# Antibody contacts on a lipoyl-binding domain

An exposed lysine stands out on the largely acidic face of the target, a lipoyl-binding domain-containing protein from Desulfobulbaceae. All structures and binding outcomes here are computer predictions, not measurements.

Target: MITVNNQTYNVTVALADGSQVPTAGGITVAPAAAAAPEKEGTDVDAPTPGNIIKILVDVGENVVVNQPLVVMEAMKMESEVNAPCAGKILAIHVGAGDAVQASESLLTIG

Starting antibody Fv: VH: QVQLQQSGAELVKPGASVKLSCKASGYTFTTYNMYWVKQRPGQGLEWIGEIMPNKGKANFNEKFKSKATLTVDKSSSTAYMQLSSLTSEDSAVYYCTRGPNHRYWGQGTLVTVSA VL: DIQMTQSPASLSVSVGETVTITCRASENILIVLAWYQQKQGKSPQLLVYAVSNLADGVPSRFSGSGSGTQYSLKINSLQSEDFGSYYCQHYLRDPYTFGGGTKLEIK

Predicted structure:
């Protein structure tokens, strides 16, 4: 979004990601109060709601990109949730048999 | 330390049933599935099946589906396998092992089926 | 079911030699493969997981490799404690089948 009016007014543009832009007034992304997550690493989130069928890795294991990490069942179909990056498994947040929501963190890779 | 302690050796007659136990310690029992493996004397390893401790849901190698029954007792962190209608082909060492990649193994339980 | 074909079934070799054991899966197992060592009278022990990661305490003379359907375990400079049986296993989906095993004997 962009306006060519010289009347720059507090306007915002949004497209991909939080980026829109405005503006006059110098909107800054004032950092949302720095909520400091203590946890380092990349969360691997559930892509859909479903049930955890089994966990294919243990804490401390090294994994590579696309390695299967967890088997989930959603809508009566089993599928693997794969590693989005290489690294070491830092924590596993779920157990076999757990029900999870979409976007719930299943485990952390660091 | 993760430990899997299995019950003692069994000497049983053909046609009987036997129930083997595997007591887990050193981890949260419900996080990982428990697996069972058969090894006949001088033979390789055969995967029998698995059980999800939280839900008690079991899956089996089709070869063992009518032979084995898997259960758990969450309060004692113990997994069980019952073998039914025993024959001499069931004489073997049976292992429990913890997922995900069978990293931890019990010491094995010898079952001998003898007339 | 995913079948695992392991070869050779046995080897007779001397201390200090290098050995390679192979395992073929009947379909792509996405590097979800482990190797186990079993000494006579003992439980199997994990050596390698996810193809190439050594389990804790496993000497660096062991190494795993492969992808797709073809995988190998290599043991460099064999030691006397390395004799025993070796098994591959996939753990992608049920049943988690093992290879037929390789018995490694002293020559």
């Amino acid at each position: 979004m962009i306006t060519v009016n010289n009347q720059t007014y507090n306007v915002t543009v949004a497209l991909a990601d939080g980026s829109q832009v405005p503006t006059a007034g110098g909107i800054t992304v004032a950092p949302a109060a720095a909520a400091a997550p203590e946890k380092e690493g990349t969360d691997v989130d559930a892509p859909t709601p479903g049930n955890i069928i089994k966990i294919l890795v243990d804490v401390g294991e090294n994994v590579v990109v696309n390695q299967p990490l967890v088997v989930m069942e959603a809508m009566k179909m089993e599928s693997e949730v794969n590693a989005p990056c290489a690294g070491k498994i830092l924590a596993i947040h779920v157990g076999a048999g757990d029900a999870v929501q979409a976007s719930e963190s299943l485990l952390t890779i660091g | 330390q993760v430990q899997l302690q299995q019950s003692g050796a069994e000497l049983v007659k053909p046609g009987a049933s036997v129930k083997l136990s595997c007591k887990a310690s050193g981890y949260t029992f419900t996080t990982y599935n428990m697996y069972w493996v058969k090894q006949r004397p001088g033979q390789g390893l055969e995967w029998i099946g698995e059980i999800m401790p939280n839900k008690g849901k079991a899956n089996f190698n089709e070869k063992f589906k009518s032979k084995a029954t898997l259960t758990v007792d969450k309060s004692s962190s113990t997994a069980y396998m019952q073998l039914s209608s025993l024959t001499s082909e069931d004489s073997a060492v049976y292992y429990c092992t913890r997922g995900p990649n069978h990293r931890y193994w019990g010491q094995g339980t010898l079952v001998t089926v003898s007339a | 079911d995913i079948q695992m074909t392991q070869s050779p079934a046995s080897l007779s070799v001397s201390v200090g030699e290098t050995v390679t054991i192979t395992c073929r899966a009947s379909e792509n197992i996405l590097i979800v493969l482990a190797w186990y060592q079993q000494k006579q009278g003992k439980s199997p022990q994990l050596l390698v997981y996810a193809v190439s990661n050594l389990a804790d305490g496993v000497p660096s003379r062991f190494s795993g490799s492969g992808s797709g359907t073809q995988y190998s375990l290599k043991i460099n400079s064999l030691q006397s404690e390395d004799f025993g049986s070796y098994y591959c296993q996939h753990y992608l989906r049920d049943p988690y089948t093992f290879g037929g095993g390789t018995k490694l004997e002293i020559k």

Binder residues are marked HC (heavy chain) or LC (light chain), unmarked residues are the target's, and numbering is sequential along each chain. In the starting design, the first running best, HC Glu50 and LC Asp94 form salt bridges with that lysine, Lys54. HC Arg98 and HC Arg103 pair with Asp58 and Glu61, while aliphatic LC side chains cover Pro68.

## The HC loops along Lys54 to Glu61

The first mutant changes HC threonine 31 to glutamine and LC alanine 50 to methionine, and its predicted hold is neither firmer nor looser. HC Gln31 keeps the backbone hydrogen bond to Ala96, adds one to the Val94 backbone and touches Gly95. LC Met50 rests against Gln67 as LC Ile31 loses that contact, perhaps an even exchange. Neither mutation is kept.

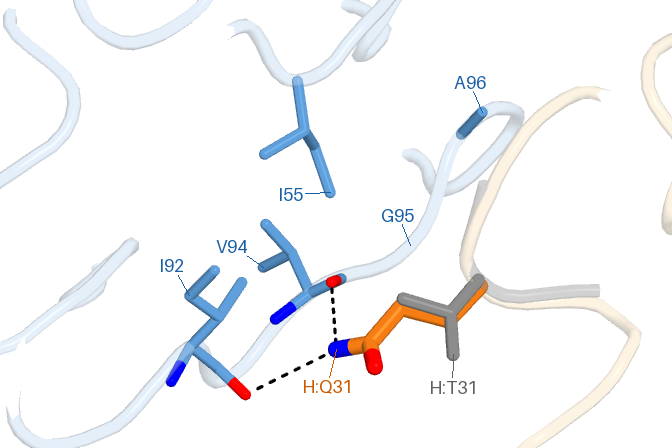
HC threonine 31 to glutamine near Val94, Gly95 and Ala96, with the old side chain gray, the new one orange and target residues blue. Each close-up shows one of several predicted models, with close polar atoms joined by dashes; the discussion ignores those that don't recur across predictions.

If HC tyrosine 32 to arginine and HC proline 100 to isoleucine are introduced, the predicted verdict is impairment, and both are dropped. Originally, HC Tyr32 contacts Ile55 and hydrogen-bonds to Asp58, while HC Pro100 lies along Leu56 to Asp58. The mutant cannot be placed reliably, so its contacts offer no explanation.

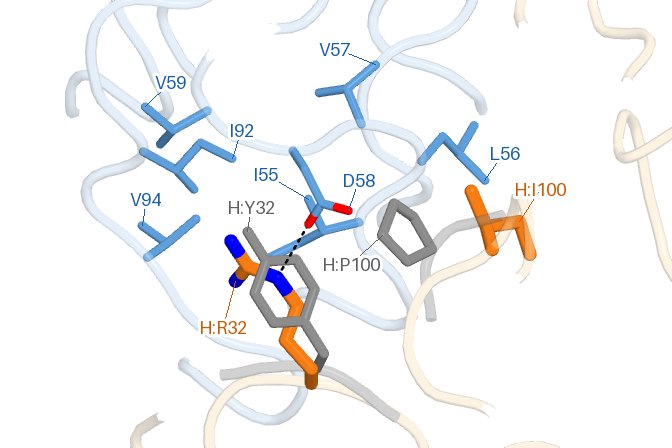
HC proline 100 to isoleucine and HC tyrosine 32 to arginine, with Ile55 through Val59.

For HC glycine 99 to aspartate with HC asparagine 101 to histidine, the computed result is a gain, and both carry forward. Where glycine had no stable contact, HC Asp99 forms a salt bridge with Lys54, replacing those from HC Glu50 and LC Asp94. HC His101 retains the hydrogen bond to Glu61 and adds packing against it. Either the new charge pairing or the ring's broader surface could be responsible.

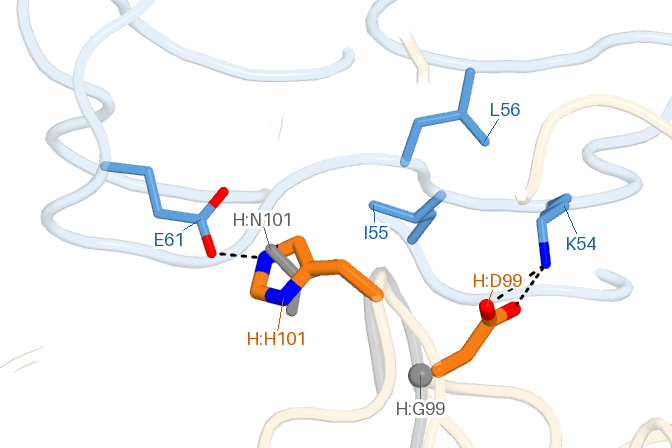
HC asparagine 101 to histidine and HC glycine 99 to aspartate, with Lys54 and Glu61.

Carrying HC histidine 101 to asparagine and LC valine 32 to phenylalanine, the binder is predicted to interact more weakly, and the pair is discarded. HC Asn101 only grazes Glu61, and HC Asp99 loses Lys54. LC Phe32 meets Pro68 as valine did, but LC Leu30 leaves it, possibly crowded out by the ring.

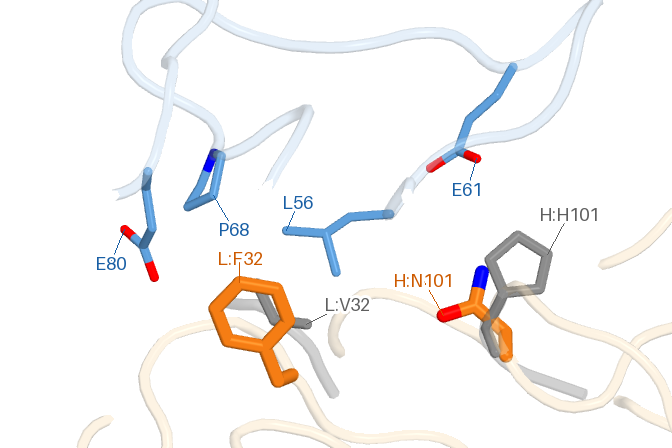
LC valine 32 to phenylalanine and HC histidine 101 to asparagine, with Pro68 and Glu61.

With HC arginine 98 to lysine and HC proline 100 to glycine, the modelled hold is firmer, making this the running best. HC Lys98 preserves the Asp58 salt bridge, while glycine gives up proline's packing along Leu56 to Asp58. HC Glu50 regains Lys54, although HC Asp99 now sits near the like-charged Asp58. A more flexible loop may settle better, but neither mutation is tested alone.

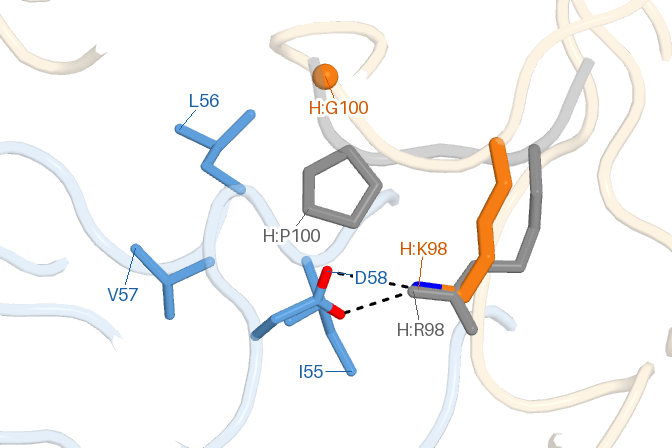
HC proline 100 to glycine and HC arginine 98 to lysine, with Ile55 through Asp58.

When HC aspartate 99 to serine and LC leucine 92 to aspartate are introduced, binding is expected to suffer, and neither stays. Serine removes the unfavorable charge near Asp58 but makes little contact. LC Asp92 replaces leucine's packing against Glu80 with two neighboring carboxylates, a likely source of repulsion.

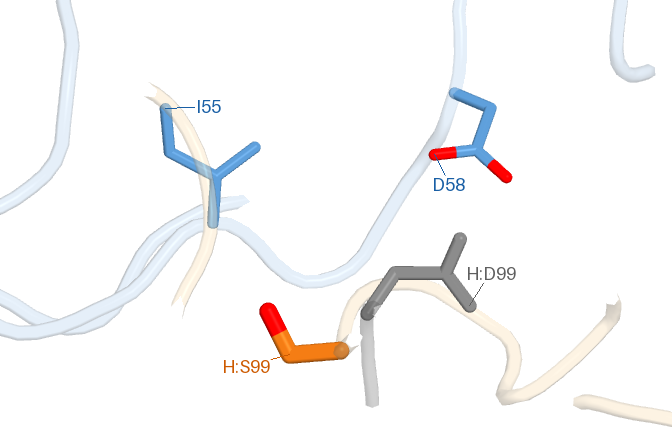
HC aspartate 99 to serine, with Ile55 and Asp58.

## The Gly95 to Asp98 turn and its surroundings

For HC threonine 30 to aspartate with HC threonine 31 to valine, the prediction is a loss relative to the running best, which stands. HC position 30 remains peripheral, and valine preserves threonine's contacts with Gly95 and Ala96. These contacts explain little, though neighboring HC Tyr32 loses its hydrogen bond to the Val57 backbone.

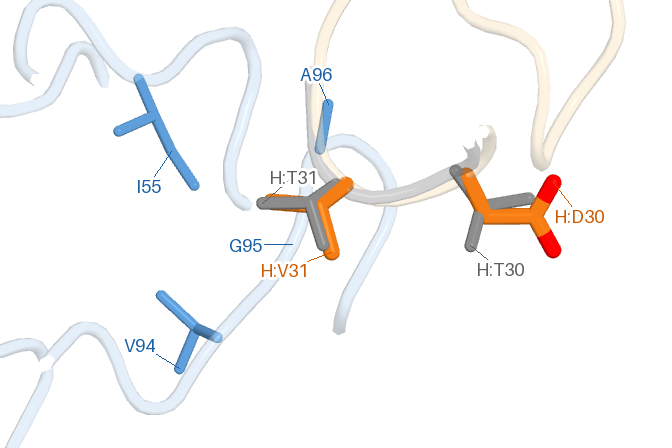
HC threonine 31 to valine and HC threonine 30 to aspartate, with Gly95 and Ala96.

Carrying HC tyrosine 32 to tryptophan and LC asparagine 53 to aspartate, the binder forms a far weaker predicted interaction, and both are rejected. Tryptophan still covers Ile55 and Asp58 and reaches Ile92, but lacks tyrosine's hydrogen bonds to Asp58 and the Val57 backbone. LC position 53 and LC Tyr49 both lose hydrogen bonds to the Asn62 backbone. Extra bulk apparently cannot replace these polar contacts.

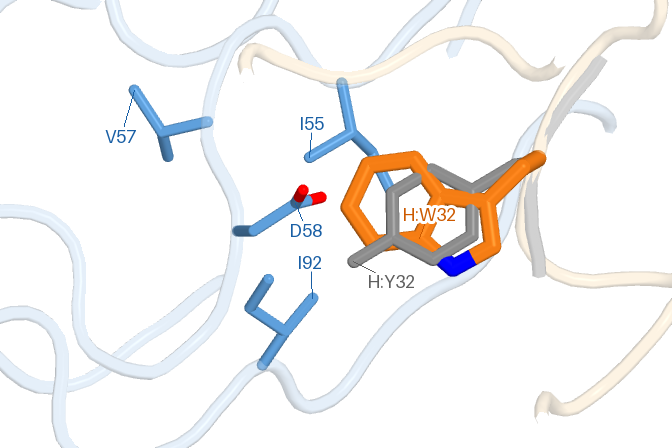
HC tyrosine 32 to tryptophan near Ile55, Val57, Asp58 and Ile92, with the old binder laid onto the new pose.

With HC asparagine 54 to lysine and HC lysine 98 to arginine, the computed hold is firmer, and both are adopted. Asparagine scarcely reached the turn, whereas HC Lys54 lies against Gly97 and forms a salt bridge with target Asp98. HC Arg98 keeps the Asp58 bridge, and HC Asp99 no longer crowds that acid, though HC Arg103 loses Glu61. The added charge pair is a plausible contributor.

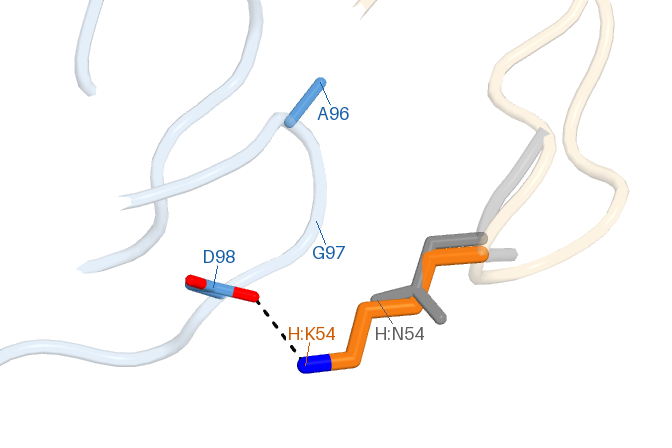
HC asparagine 54 to lysine, with target Ala96, Gly97 and Asp98.

If HC threonine 30 to arginine and LC alanine 50 to leucine are introduced, the predicted verdict is severe impairment, and neither is retained. Two marginal positions gain contacts, HC Arg30 pairing with target Asp98 and LC Leu50 meeting Gln67. However, HC Glu50 loses target Lys54, HC His101 loses its Asp58 packing and LC Leu30 leaves Pro68. Despite new polar contacts elsewhere, the larger side chains may disturb the overall fit.

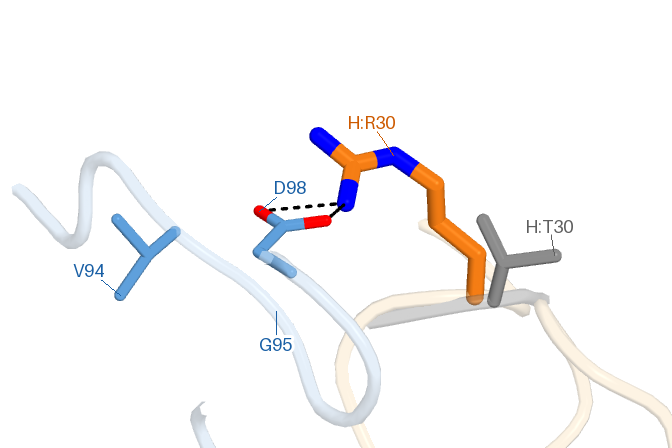
HC threonine 30 to arginine, with target Val94, Gly95 and Asp98.

## Around Asp58 and Glu61

For HC glycine 100 to proline with HC histidine 101 to asparagine, the computed result is a large loss, so the running best stands. Proline restores packing against Leu56 and Val57, asparagine trades histidine's Asp58 contact for a Glu61 hydrogen bond, and HC Arg103 regains Glu61. The contacts do not explain so large a drop.

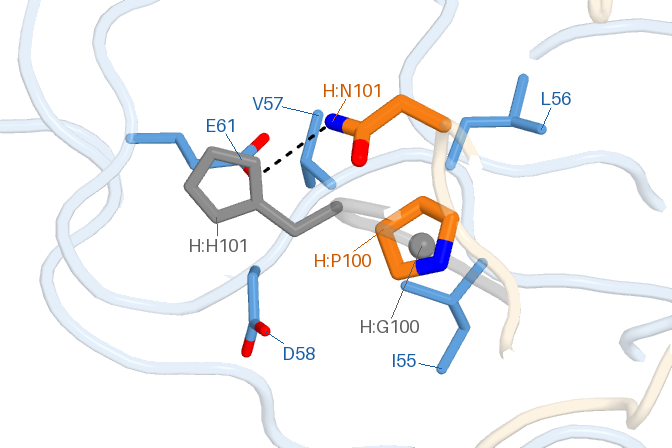
HC glycine 100 to proline and HC histidine 101 to asparagine, with Leu56, Val57, Asp58 and Glu61.

Carrying HC lysine 54 to asparagine and HC histidine 101 to asparagine, the binder has a weaker modelled interaction, and the mutant is set aside. The salt bridge to target Asp98 and the Gly97 packing disappear, while HC position 101 again shifts from Asp58 to Glu61. Either change could account for the decline.

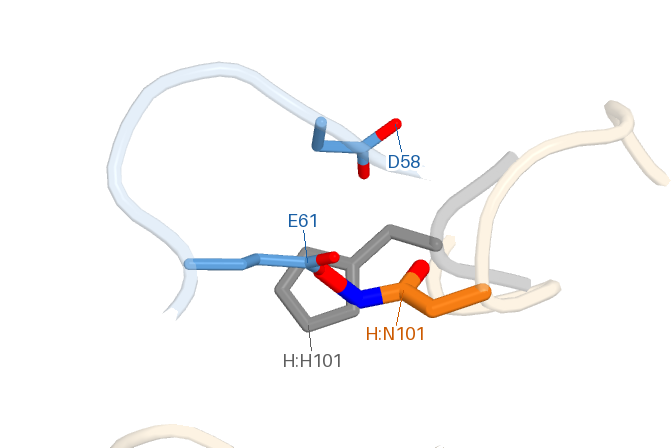
HC histidine 101 to asparagine, with Asp58 and Glu61.

With HC arginine 103 to glutamine and LC tyrosine 96 to glutamine, the predicted hold is firmer, and both carry forward. HC Arg103 had no lasting contact, and its replacement only brushes Asp58. LC Gln96 gives up tyrosine's hydrogen bond and packing with target Lys54. The benefit may be indirect: the HC His101 backbone now bonds to Asp58 as HC Tyr32 releases it, and LC Arg93 pairs with Glu80.

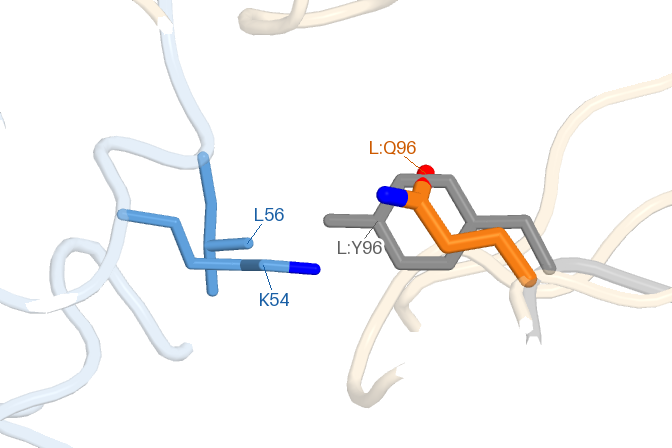
LC tyrosine 96 to glutamine, with target Lys54 and Leu56.

## The flanks at Gly97 and Glu61

When HC methionine 52 to glutamine and LC tyrosine 49 to histidine are introduced, essentially no change in binding is predicted, and neither is kept. Glutamine swaps packing against Ile53 for a hydrogen bond to its backbone, and histidine adds one to Glu61. Packing lost elsewhere at Gly95 and Gly97 may offset these gains.

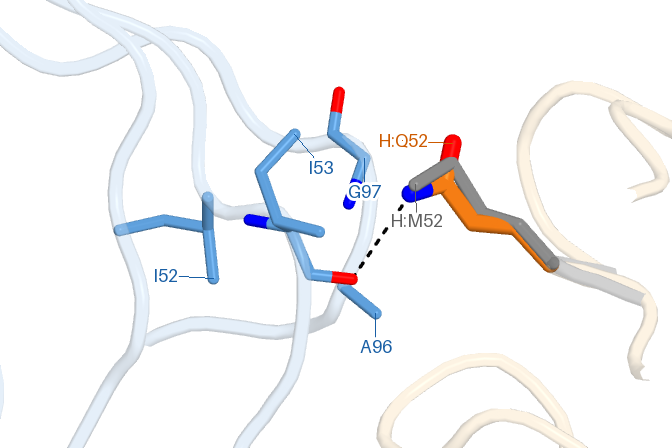
HC methionine 52 to glutamine, with Ile53, Ala96 and Gly97.

For HC tyrosine 104 to arginine with LC tyrosine 49 to serine, the computed result is near parity with the running best, which stays. HC position 104 makes little contact either way, and serine forfeits tyrosine's packing against Glu61. HC Gly100 and HC His101 lose hydrogen bonds while HC Tyr32 regains Asp58, so the contacts do not readily explain the tie.

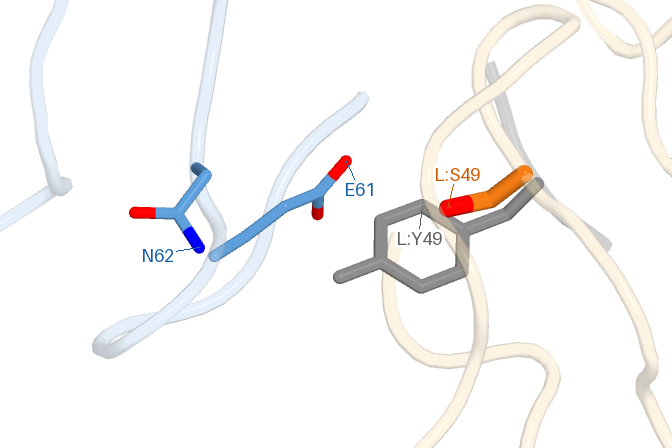
LC tyrosine 49 to serine, with Glu61 and Asn62.

Carrying HC lysine 54 to tyrosine and HC arginine 98 to lysine, the binder is expected to interact more weakly, and both are dropped. Tyrosine still covers Gly97 but cannot form a salt bridge with target Asp98. Because HC Lys98 retains its bridge to Asp58, the missing charge at HC position 54 is the likelier cause.

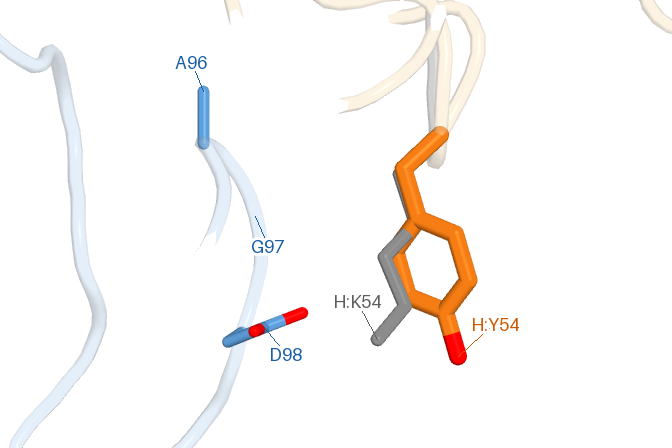
HC lysine 54 to tyrosine, with target Ala96, Gly97 and Asp98.

## The whole interface

The overall best design: VH: QVQLQQSGAELVKPGASVKLSCKASGYTFTTYNMYWVKQRPGQGLEWIGEIMPKKGKANFNEKFKSKATLTVDKSSSTAYMQLSSLTSEDSAVYYCTRDGHHQYWGQGTLVTVSA VL: DIQMTQSPASLSVSVGETVTITCRASENILIVLAWYQQKQGKSPQLLVYAVSNLADGVPSRFSGSGSGTQYSLKINSLQSEDFGSYYCQHYLRDPQTFGGGTKLEIK

It combines HC Lys54, HC Asp99, HC Gly100, HC His101, HC Gln103 and LC Gln96. Its interface is confidently modelled, and its predicted binding is far better than the starting design's.

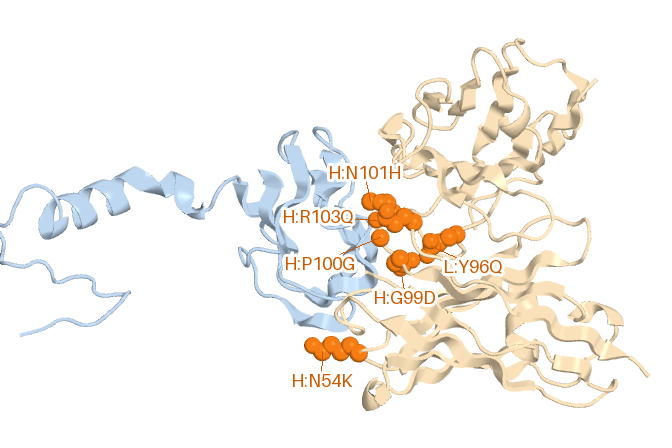
The whole final complex, with the target pale blue, the binder pale orange and side chains that differ from the start as orange spheres.

The predictions favor complementary charges: lysine at HC 54 for target Asp98, arginine or lysine at HC 98 for Asp58, LC Arg93 for Glu78 and Glu80, and HC Glu50 and LC Asp94 around target Lys54. Along Ile55 to Glu61, they favor a hydrogen-bonding tyrosine at HC 32, flexible glycine at HC 100 and histidine at HC 101, whose reversion accompanies a loss every time. Aliphatic residues at LC 30, 32 and 92 suit Pro68.

Since mutations come in pairs, individual assignments remain inferences. On that basis, the predictions favor avoiding acids at LC 53 and 92, bulkier rings at HC 32 and LC 32, charges at HC 30, and enlargements that gain peripheral contacts at the expense of established ones.